# Designing a minibinder against a PIN domain nuclease

The target is a PIN domain nuclease from Pseudomonadota, a component of a toxin-antitoxin system.

Target sequence: MPGLLLLDTHILLWAAGQPERLGRRALDLIKDTRNTPAFSVVSLWEVAIKLGLGRADFRAPDPRVLRRAWLDRGYREIPILSEHAIAVLRLPHLHGDPFDRMLIAQAEVEGATLVTADAAIARYPGPILHL

Starting binder, 94 residues: MTEEEKENEKIDRALEKAFEVAELAYEYGQKKFEDEDEAGINFFFYAFYSVLKKELKENGLEDKIKSIEELEKEHPTSDELAEEAEEFLDELDN

Predicted structure:
């Protein structure tokens, strides 16, 4: 889908609660009506898992609150499909968060651009926009 | 290193191990049940939660298992598939 921007989990959390941290480039991309911002169920799963595990310094609203907030902003929801899991198997094992590996694979399958501020993610092959 | 940082490292390692085995389980389930669209993903989630809970217990984080079990309910697995997945997990320990 042309203009589909899959936002990584940190970008999504900032958009929901700390939009001043996004920076001008990210805000311009999200506000551009030619783009469709999207979130993945993987990001909701990541939040649920890390809150359930009591990860120190990880703060986020309840995933149901986040999902509502993103949907209310018109963001498209991307589910977890078998095709996404197959694509993860083809990624190199670089250092990084396993949730991020799933997001990269989803972006490839869905024809989306993964938007991230994380340099470690940007080292992966794929349709990645490093802010 | 603080106690919070040590706990985070145990959590991160548990997640990494759970994902590693889940990826192997996906591949095994996909190959063994070639004509079943969901076999791979069901093996993935079953292995992920099984390994995560095991790692939490082995690292003294049992108090976190109830929260993980609540999340696991979102990915139910049939008795037949669970038995197959347990056989796969047993083979990895050998």
């Amino acid at each position: 889908m042309p203009g589909l921007l899959l936002l990584d989990t940190h970008i999504l959390l900032w958009a929901a609660g700390q939009p001043e941290r996004l920076g001008r480039r990210a805000l311009d991309l999200i506000k551009d009506t030619r783009n469709t911002p999207a979130f993945s169920v993987v990001s909701l799963w990541e939040v649920a898992i890390k809150l359930g595990l009591g990860r120190a310094d990880f703060r986020a609203p309840d995933p149901r609150v986040l999902r509502r907030a993103w949907l209310d902003r018109g963001y498209r929801e991307i589910p977890i499909l078998s095709e996404h899991a197959i694509a993860v198997l083809r990624l190199p094992h670089l250092h990084g968060d396993p949730f991020d590996r799933m997001l990269i694979a989803q972006a490839e399958v869905e024809g989306a651009t993964l938007v991230t501020a994380d340099a470690a993610i940007a080292r992966y092959p794929g349709p990645i926009l490093h802010l | 290193m603080t106690e919070e940082e040590k706990e985070n490292e145990k959590i991160d390692r548990a997640l990494e191990k759970a994902f590693e085995v889940a990826e192997l389980a996906y591949e095994y389930g996909q190959k063994k049940f070639e004509d079943e669209d969901e076999a791979g993903i069901n093996f993935f989630f079953y292995a992920f939660y099984s390994v995560l809970k095991k790692e939490l217990k082995e690292n003294g984080l049992e108090d976190k298992i109830k929260s993980i079990e609540e999340l696991e309910k979102e990915h139910p697995t049939s008795d037949e598939l669970a038995e197959e997945a347990e056989e796969f997990l047993d083979e990895l320990d050998n």

The site on the target was largely helical and hydrophobic. One stretch carried W45, A48, I49 and L53, followed by a loop with R55 and A56. Another ran from S82 to L89, and a third supplied P98, F99, R101 and M102. The binder faced them with three helices.

No binder here was made or tested, and all structures and outcomes were computed. Each variant was built on the running best, initially the starting design, and compared with it. Edits always refer to binder residues.

## 1. I41Y

Under I41Y, predicted binding was essentially unaffected. In binder helix 2, I41 had only grazed target I80, S82 and A85, while tyrosine rested against I80 alone. The extra bulk brought no evident benefit, and the edit was not kept.

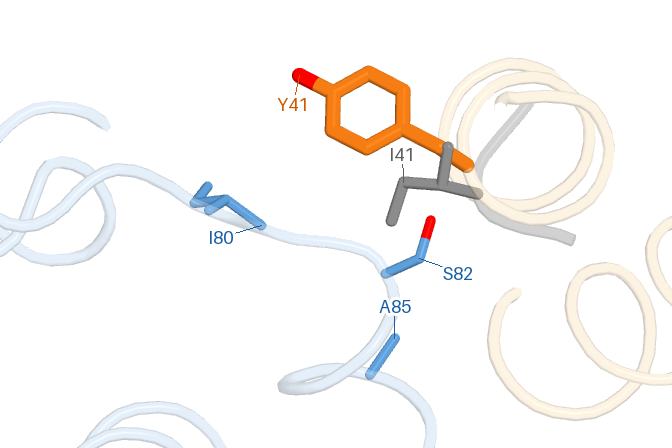
I41Y beside target I80, S82 and A85, with the old side chain gray, the new one orange and target residues blue. These views use one predicted model apiece and draw its polar contacts as dashes; the description keeps to bonds found in a majority of the models.

## 2. F48N+K64R

The F48N+K64R variant's modelled grip was looser than before. In helix 2, asparagine hydrogen-bonded to target W45 but gave up the phenylalanine's contact with target I49. In helix 3, arginine kept the lysine's hydrogen bond to the target L53 backbone without its packing. Lost nonpolar contact may have mattered, but the binder also sat differently, and neither edit could be singled out.

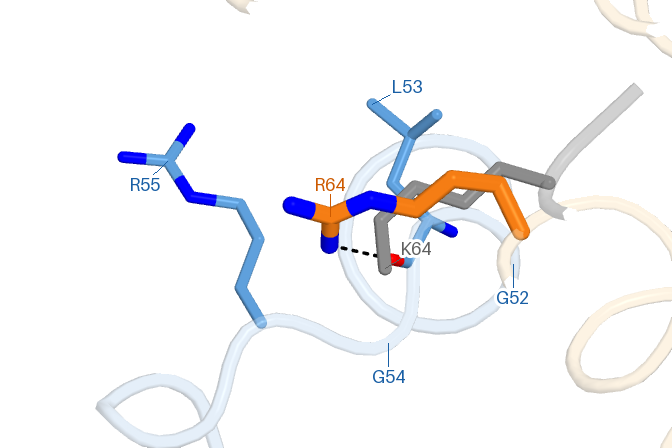
K64R near target G52, L53, G54 and R55.

## 3. Y26F

With Y26F in place, the binder was predicted to bind better. In helix 1, tyrosine had hydrogen-bonded to the backbone of target S82 and lain against A85 and I86. Phenylalanine lost that bond but nestled against all of these and L89. This mostly nonpolar patch apparently suited a plain ring better than one whose hydroxyl must shed water. The variant became the running best.

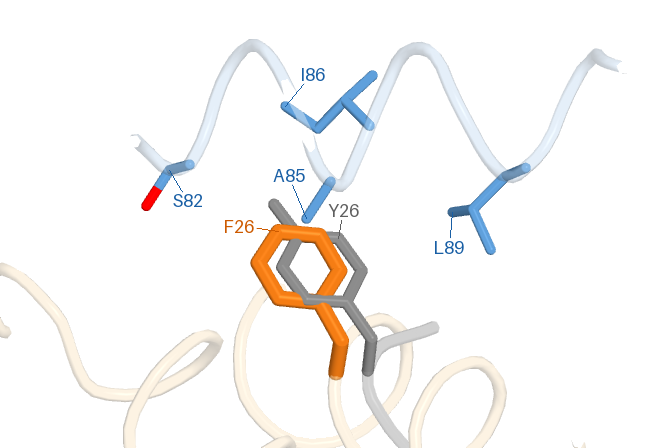
Y26F with target S82, A85, I86 and L89.

## 4. F19Y

Under F19Y, computed binding was worse. F19, in helix 1, had sat among target W45, P98 and F99, whereas tyrosine retained only P98. The added hydroxyl probably fitted poorly in this hydrophobic hollow and displaced the ring.

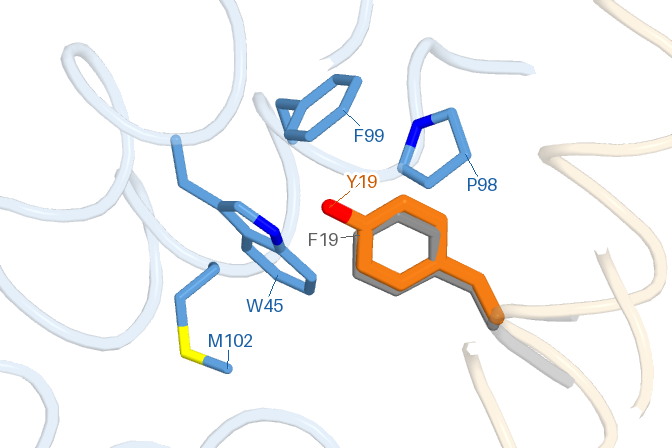
F19Y among target W45, P98, F99 and M102.

## 5. D12N

The D12N variant's predicted hold was looser. In helix 1, the salt bridge from D12 to target R55 became a neutral hydrogen bond, and binder Y49 lost contact with target I49. Since asparagine is about the size of aspartate, the missing charge was the likely cause.

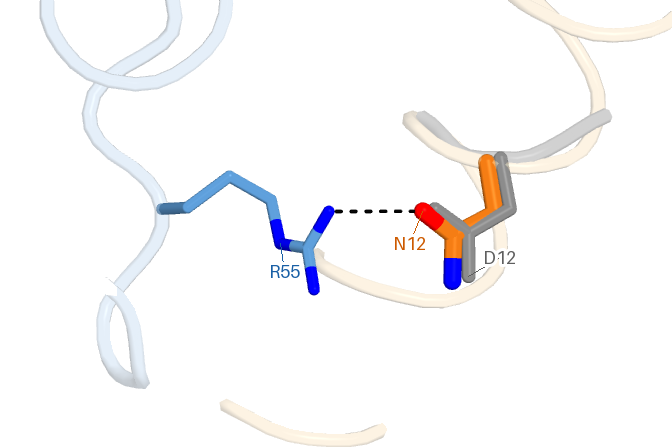
D12N opposite target R55.

## 6. E4D+I11P

With E4D+I11P, the binder was expected to bind worse. Both edits lay in helix 1. D4 kept the contact with target A56 but approached the like-charged target D57. P11 merely brushed target L53, where isoleucine had leaned on L53 and R55. Binder E7 and L15 gained contacts, while binder Y49 left target I49. Charge repulsion and proline's tendency to disrupt helices were both plausible causes.

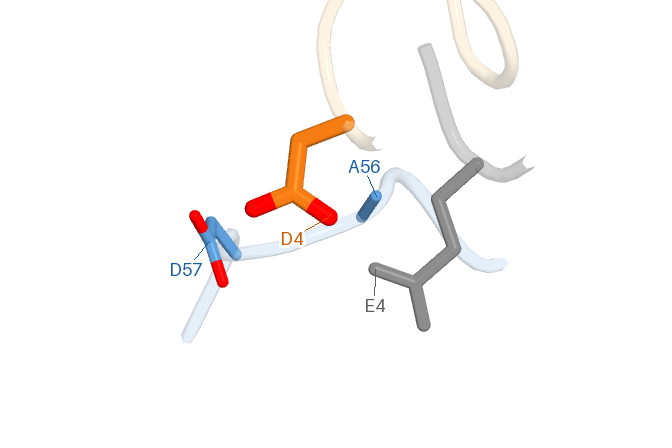
E4D near target A56 and D57.

## 7. E4W

Under E4W, predicted binding stayed about the same. Tryptophan touched target D57 as well as A56, the glutamate's partner. A large ring at this edge of the interface seemed to add little, and it was not retained.

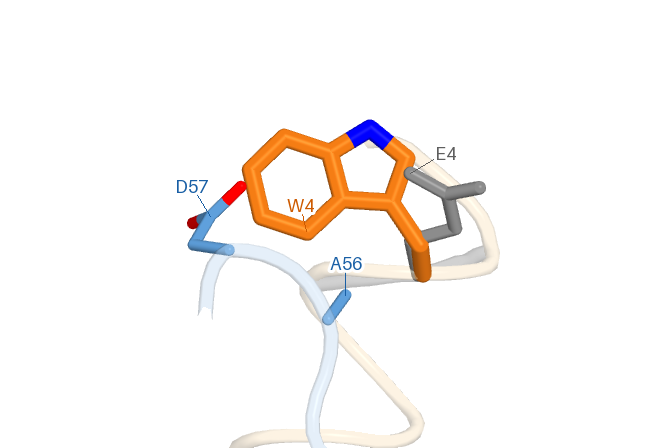
E4W beside target A56 and D57.

## 8. F26L+L56Y

The F26L+L56Y variant's modelled grip was far looser. L26 reached target A85 and L89 but no longer S82 or I86. In helix 2, Y56 stayed against target L53 and hydrogen-bonded to its backbone, while binder K64 and I68 both lost hold of L53. New contacts from binder N8, Q30 and D37 did not compensate. The smaller leucine may have underfilled its patch, or the tyrosine may have crowded its neighbours.

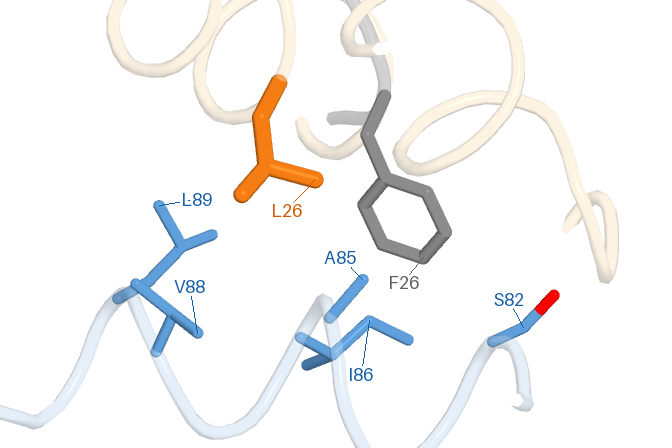
F26L with target S82, A85, I86, V88 and L89.

## 9. N8L

With N8L in place, the binder was predicted to bind about as well. In helix 1, asparagine had hydrogen-bonded to target R55 and the A56 backbone. Leucine simply lay against target R55 and D57, suggesting that those bonds were dispensable or offset by packing. The running best kept N8.

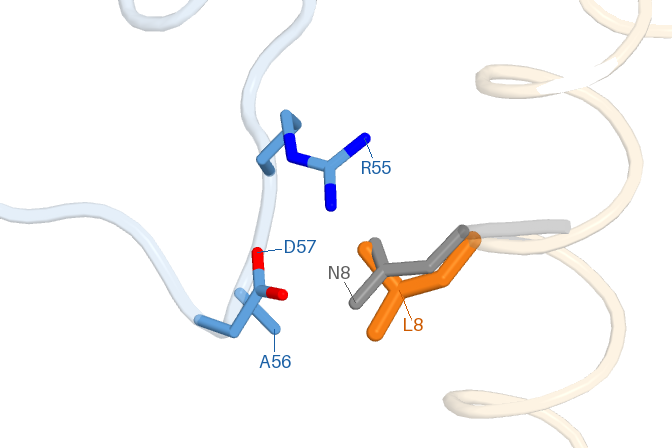
N8L near target R55, A56 and D57.

## 10. E16D+L56M

Under E16D+L56M, computed binding was worse. In helix 1, E16 had skimmed target P98, and D16 skimmed G96 and P98. M56 touched target L53 as leucine had, and binder Y49 lost contact with target I49. These small shifts did not clearly explain the result.

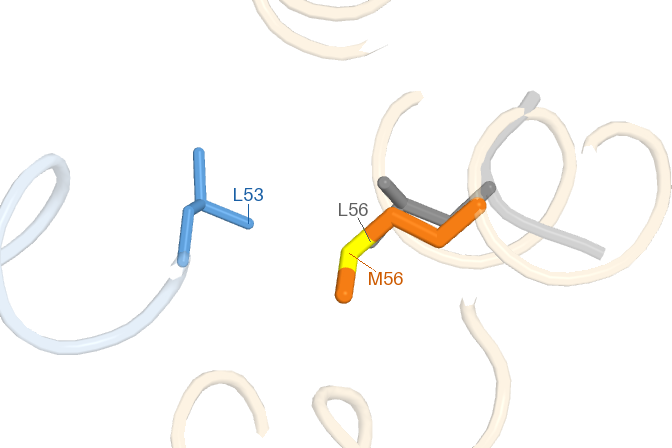
L56M beside target L53.

## 11. I11L+L71I

The I11L+L71I variant's predicted grip was tighter. L11 kept target L53 but released R55, while I71, in helix 3, met target A48 and I49 just as leucine had. Elsewhere, binder F19 reached target M102, binder H75 met target W45, and binder N8 formed a backbone hydrogen bond with target R55.

Binder Y49 again lost target I49, so that loss need not bring a penalty. The reshaped hydrophobic side chains may have let the helices settle more snugly, though neither edit was tried alone. Both were carried forward in the new running best.

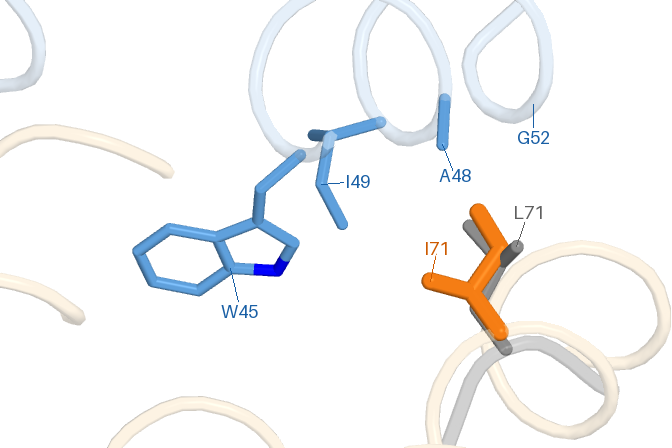
L71I with target W45, A48, I49 and G52.

## 12. F44M+F45D

With F44M+F45D, the binder was expected to bind worse. Both helix 2 phenylalanines had pressed against target W45. M44 turned to target A85, and D45 scarcely reached W45. Among other shifts, binder H75 also left W45, and binder F19 left target M102. Uncovering the tryptophan and putting a charge nearby were likely costs, although the edits' shares were unknown.

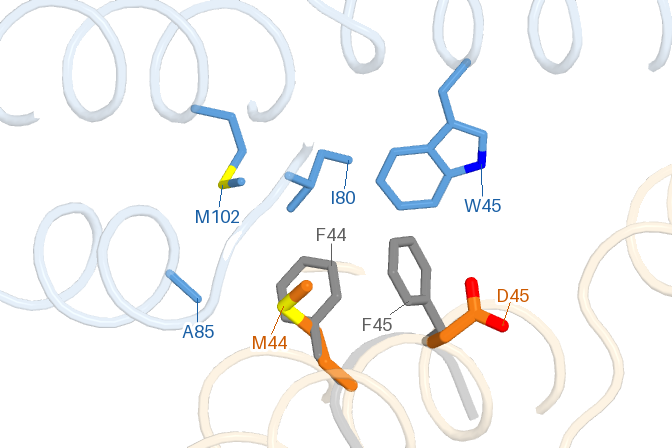
F44M+F45D around target W45, I80, A85 and M102.

## 13. F19L

Under F19L, predicted binding was far worse. Leucine kept target W45 and P98 but lost F99 and M102, and binder N8 lost its backbone hydrogen bond with target R55. Being hydrophobic was apparently not enough here, as the short, branched side chain seemed unable to span the hollow.

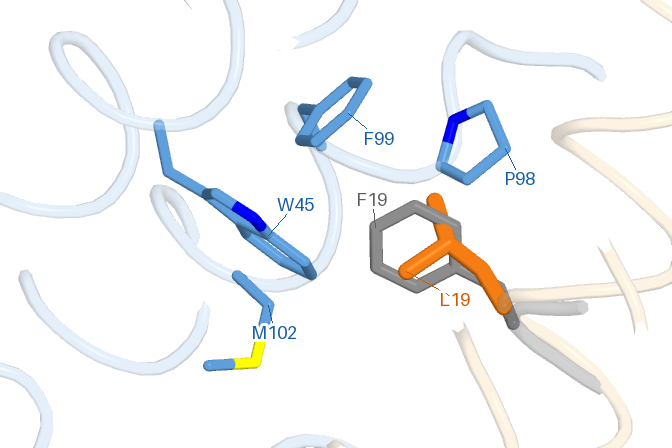
F19L among target W45, P98, F99 and M102.

## 14. N8L+F19M

The N8L+F19M variant's modelled grip was about unchanged. L8 again lay against target R55 and D57, without the asparagine's hydrogen bond. M19 lost target M102 but held W45, P98 and F99. Its long, flexible chain may have preserved the F99 contact that both leucine and tyrosine lost. N8L had been neutral on an earlier background, which suggested that methionine was tolerated. Neither edit was kept.

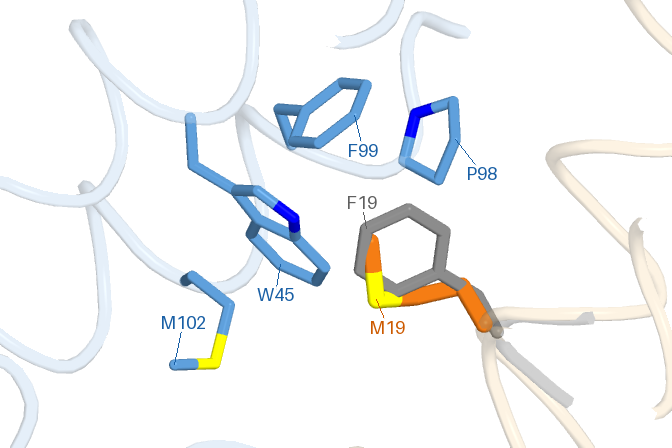
F19M among target W45, P98, F99 and M102.

## 15. D12E+F48Y

With D12E+F48Y, the binder was predicted to bind far worse. E12 kept the salt bridge to target R55, while Y48 kept target W45 but lost I49, as N48 had. Binder N8 lost its backbone hydrogen bond, and binder L11, E16 and E23 gained contacts. A polar group may be unwelcome at binder position 48, but the longer glutamate could also have shifted helix 1.

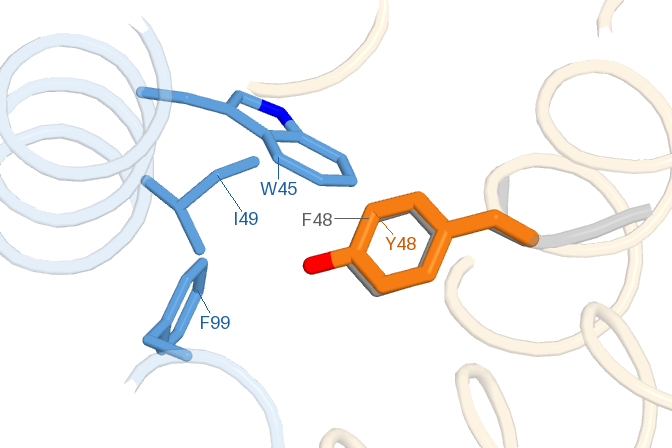
F48Y near target W45, I49 and F99.

## 16. F45M+L56F

Under F45M+L56F, computed binding was far worse. M45 still touched target W45, and F56 still touched target L53. Elsewhere, binder L15 lost target L53, binder F19 lost target M102, and binder N8 lost its backbone hydrogen bond, although binder E16 and S67 gained contacts. Crowding by the new ring or thinner cover over W45 could have been responsible.

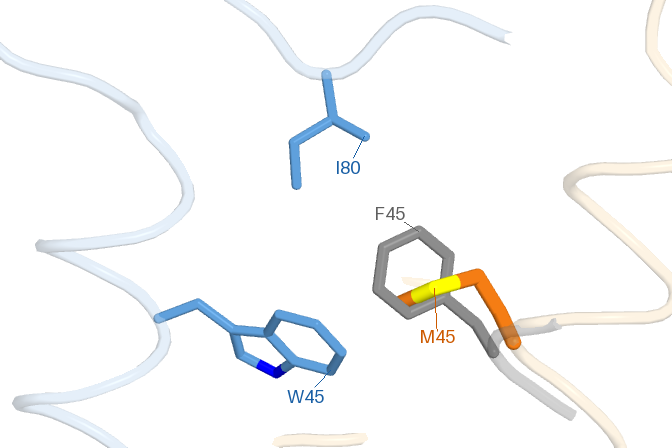
F45M near target W45 and I80.

## What this target wants from a binder

The best design carried Y26F+I11L+L71I. It was predicted to bind better than the start, and its interface was modelled with confidence.

Final sequence: MTEEEKENEKLDRALEKAFEVAELAFEYGQKKFEDEDEAGINFFFYAFYSVLKKELKENGLEDKIKSIEEIEKEHPTSDELAEEAEEFLDELDN

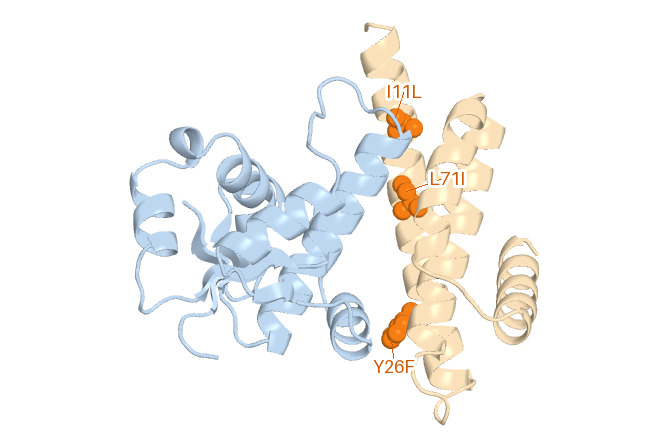
The whole final complex, with the target pale blue, the binder pale orange and the side chains that differ from the start as orange spheres.

The predictions favored well-fitted nonpolar side chains at the heart of the interface. The clearest cases were binder F26, against target S82, A85, I86 and L89, and binder F19, among target W45, P98, F99 and M102. Tyrosine fared worse at both positions. At position 19, methionine appeared acceptable, but leucine did not.

They also favored keeping binder F44, F45 and F48 around target W45, and binder L56 beside target L53, though these were only changed in paired edits. Binder L11 and I71 were favored together, against target L53 and the A48 and I49 patch respectively. The clearest polar preference was a negative charge at binder position 12, facing target R55. Binder E23 also formed a salt bridge with target R101, but was never varied.

Binder positions 4, 8 and 41 accepted larger or more hydrophobic residues without predicted gain. The predictions argued against polar groups in the hydrophobic patches and against neutralizing binder D12. More tentatively, they disfavored proline in helix 1, an aspartate close to target D57, and aromatic rings at binder position 56.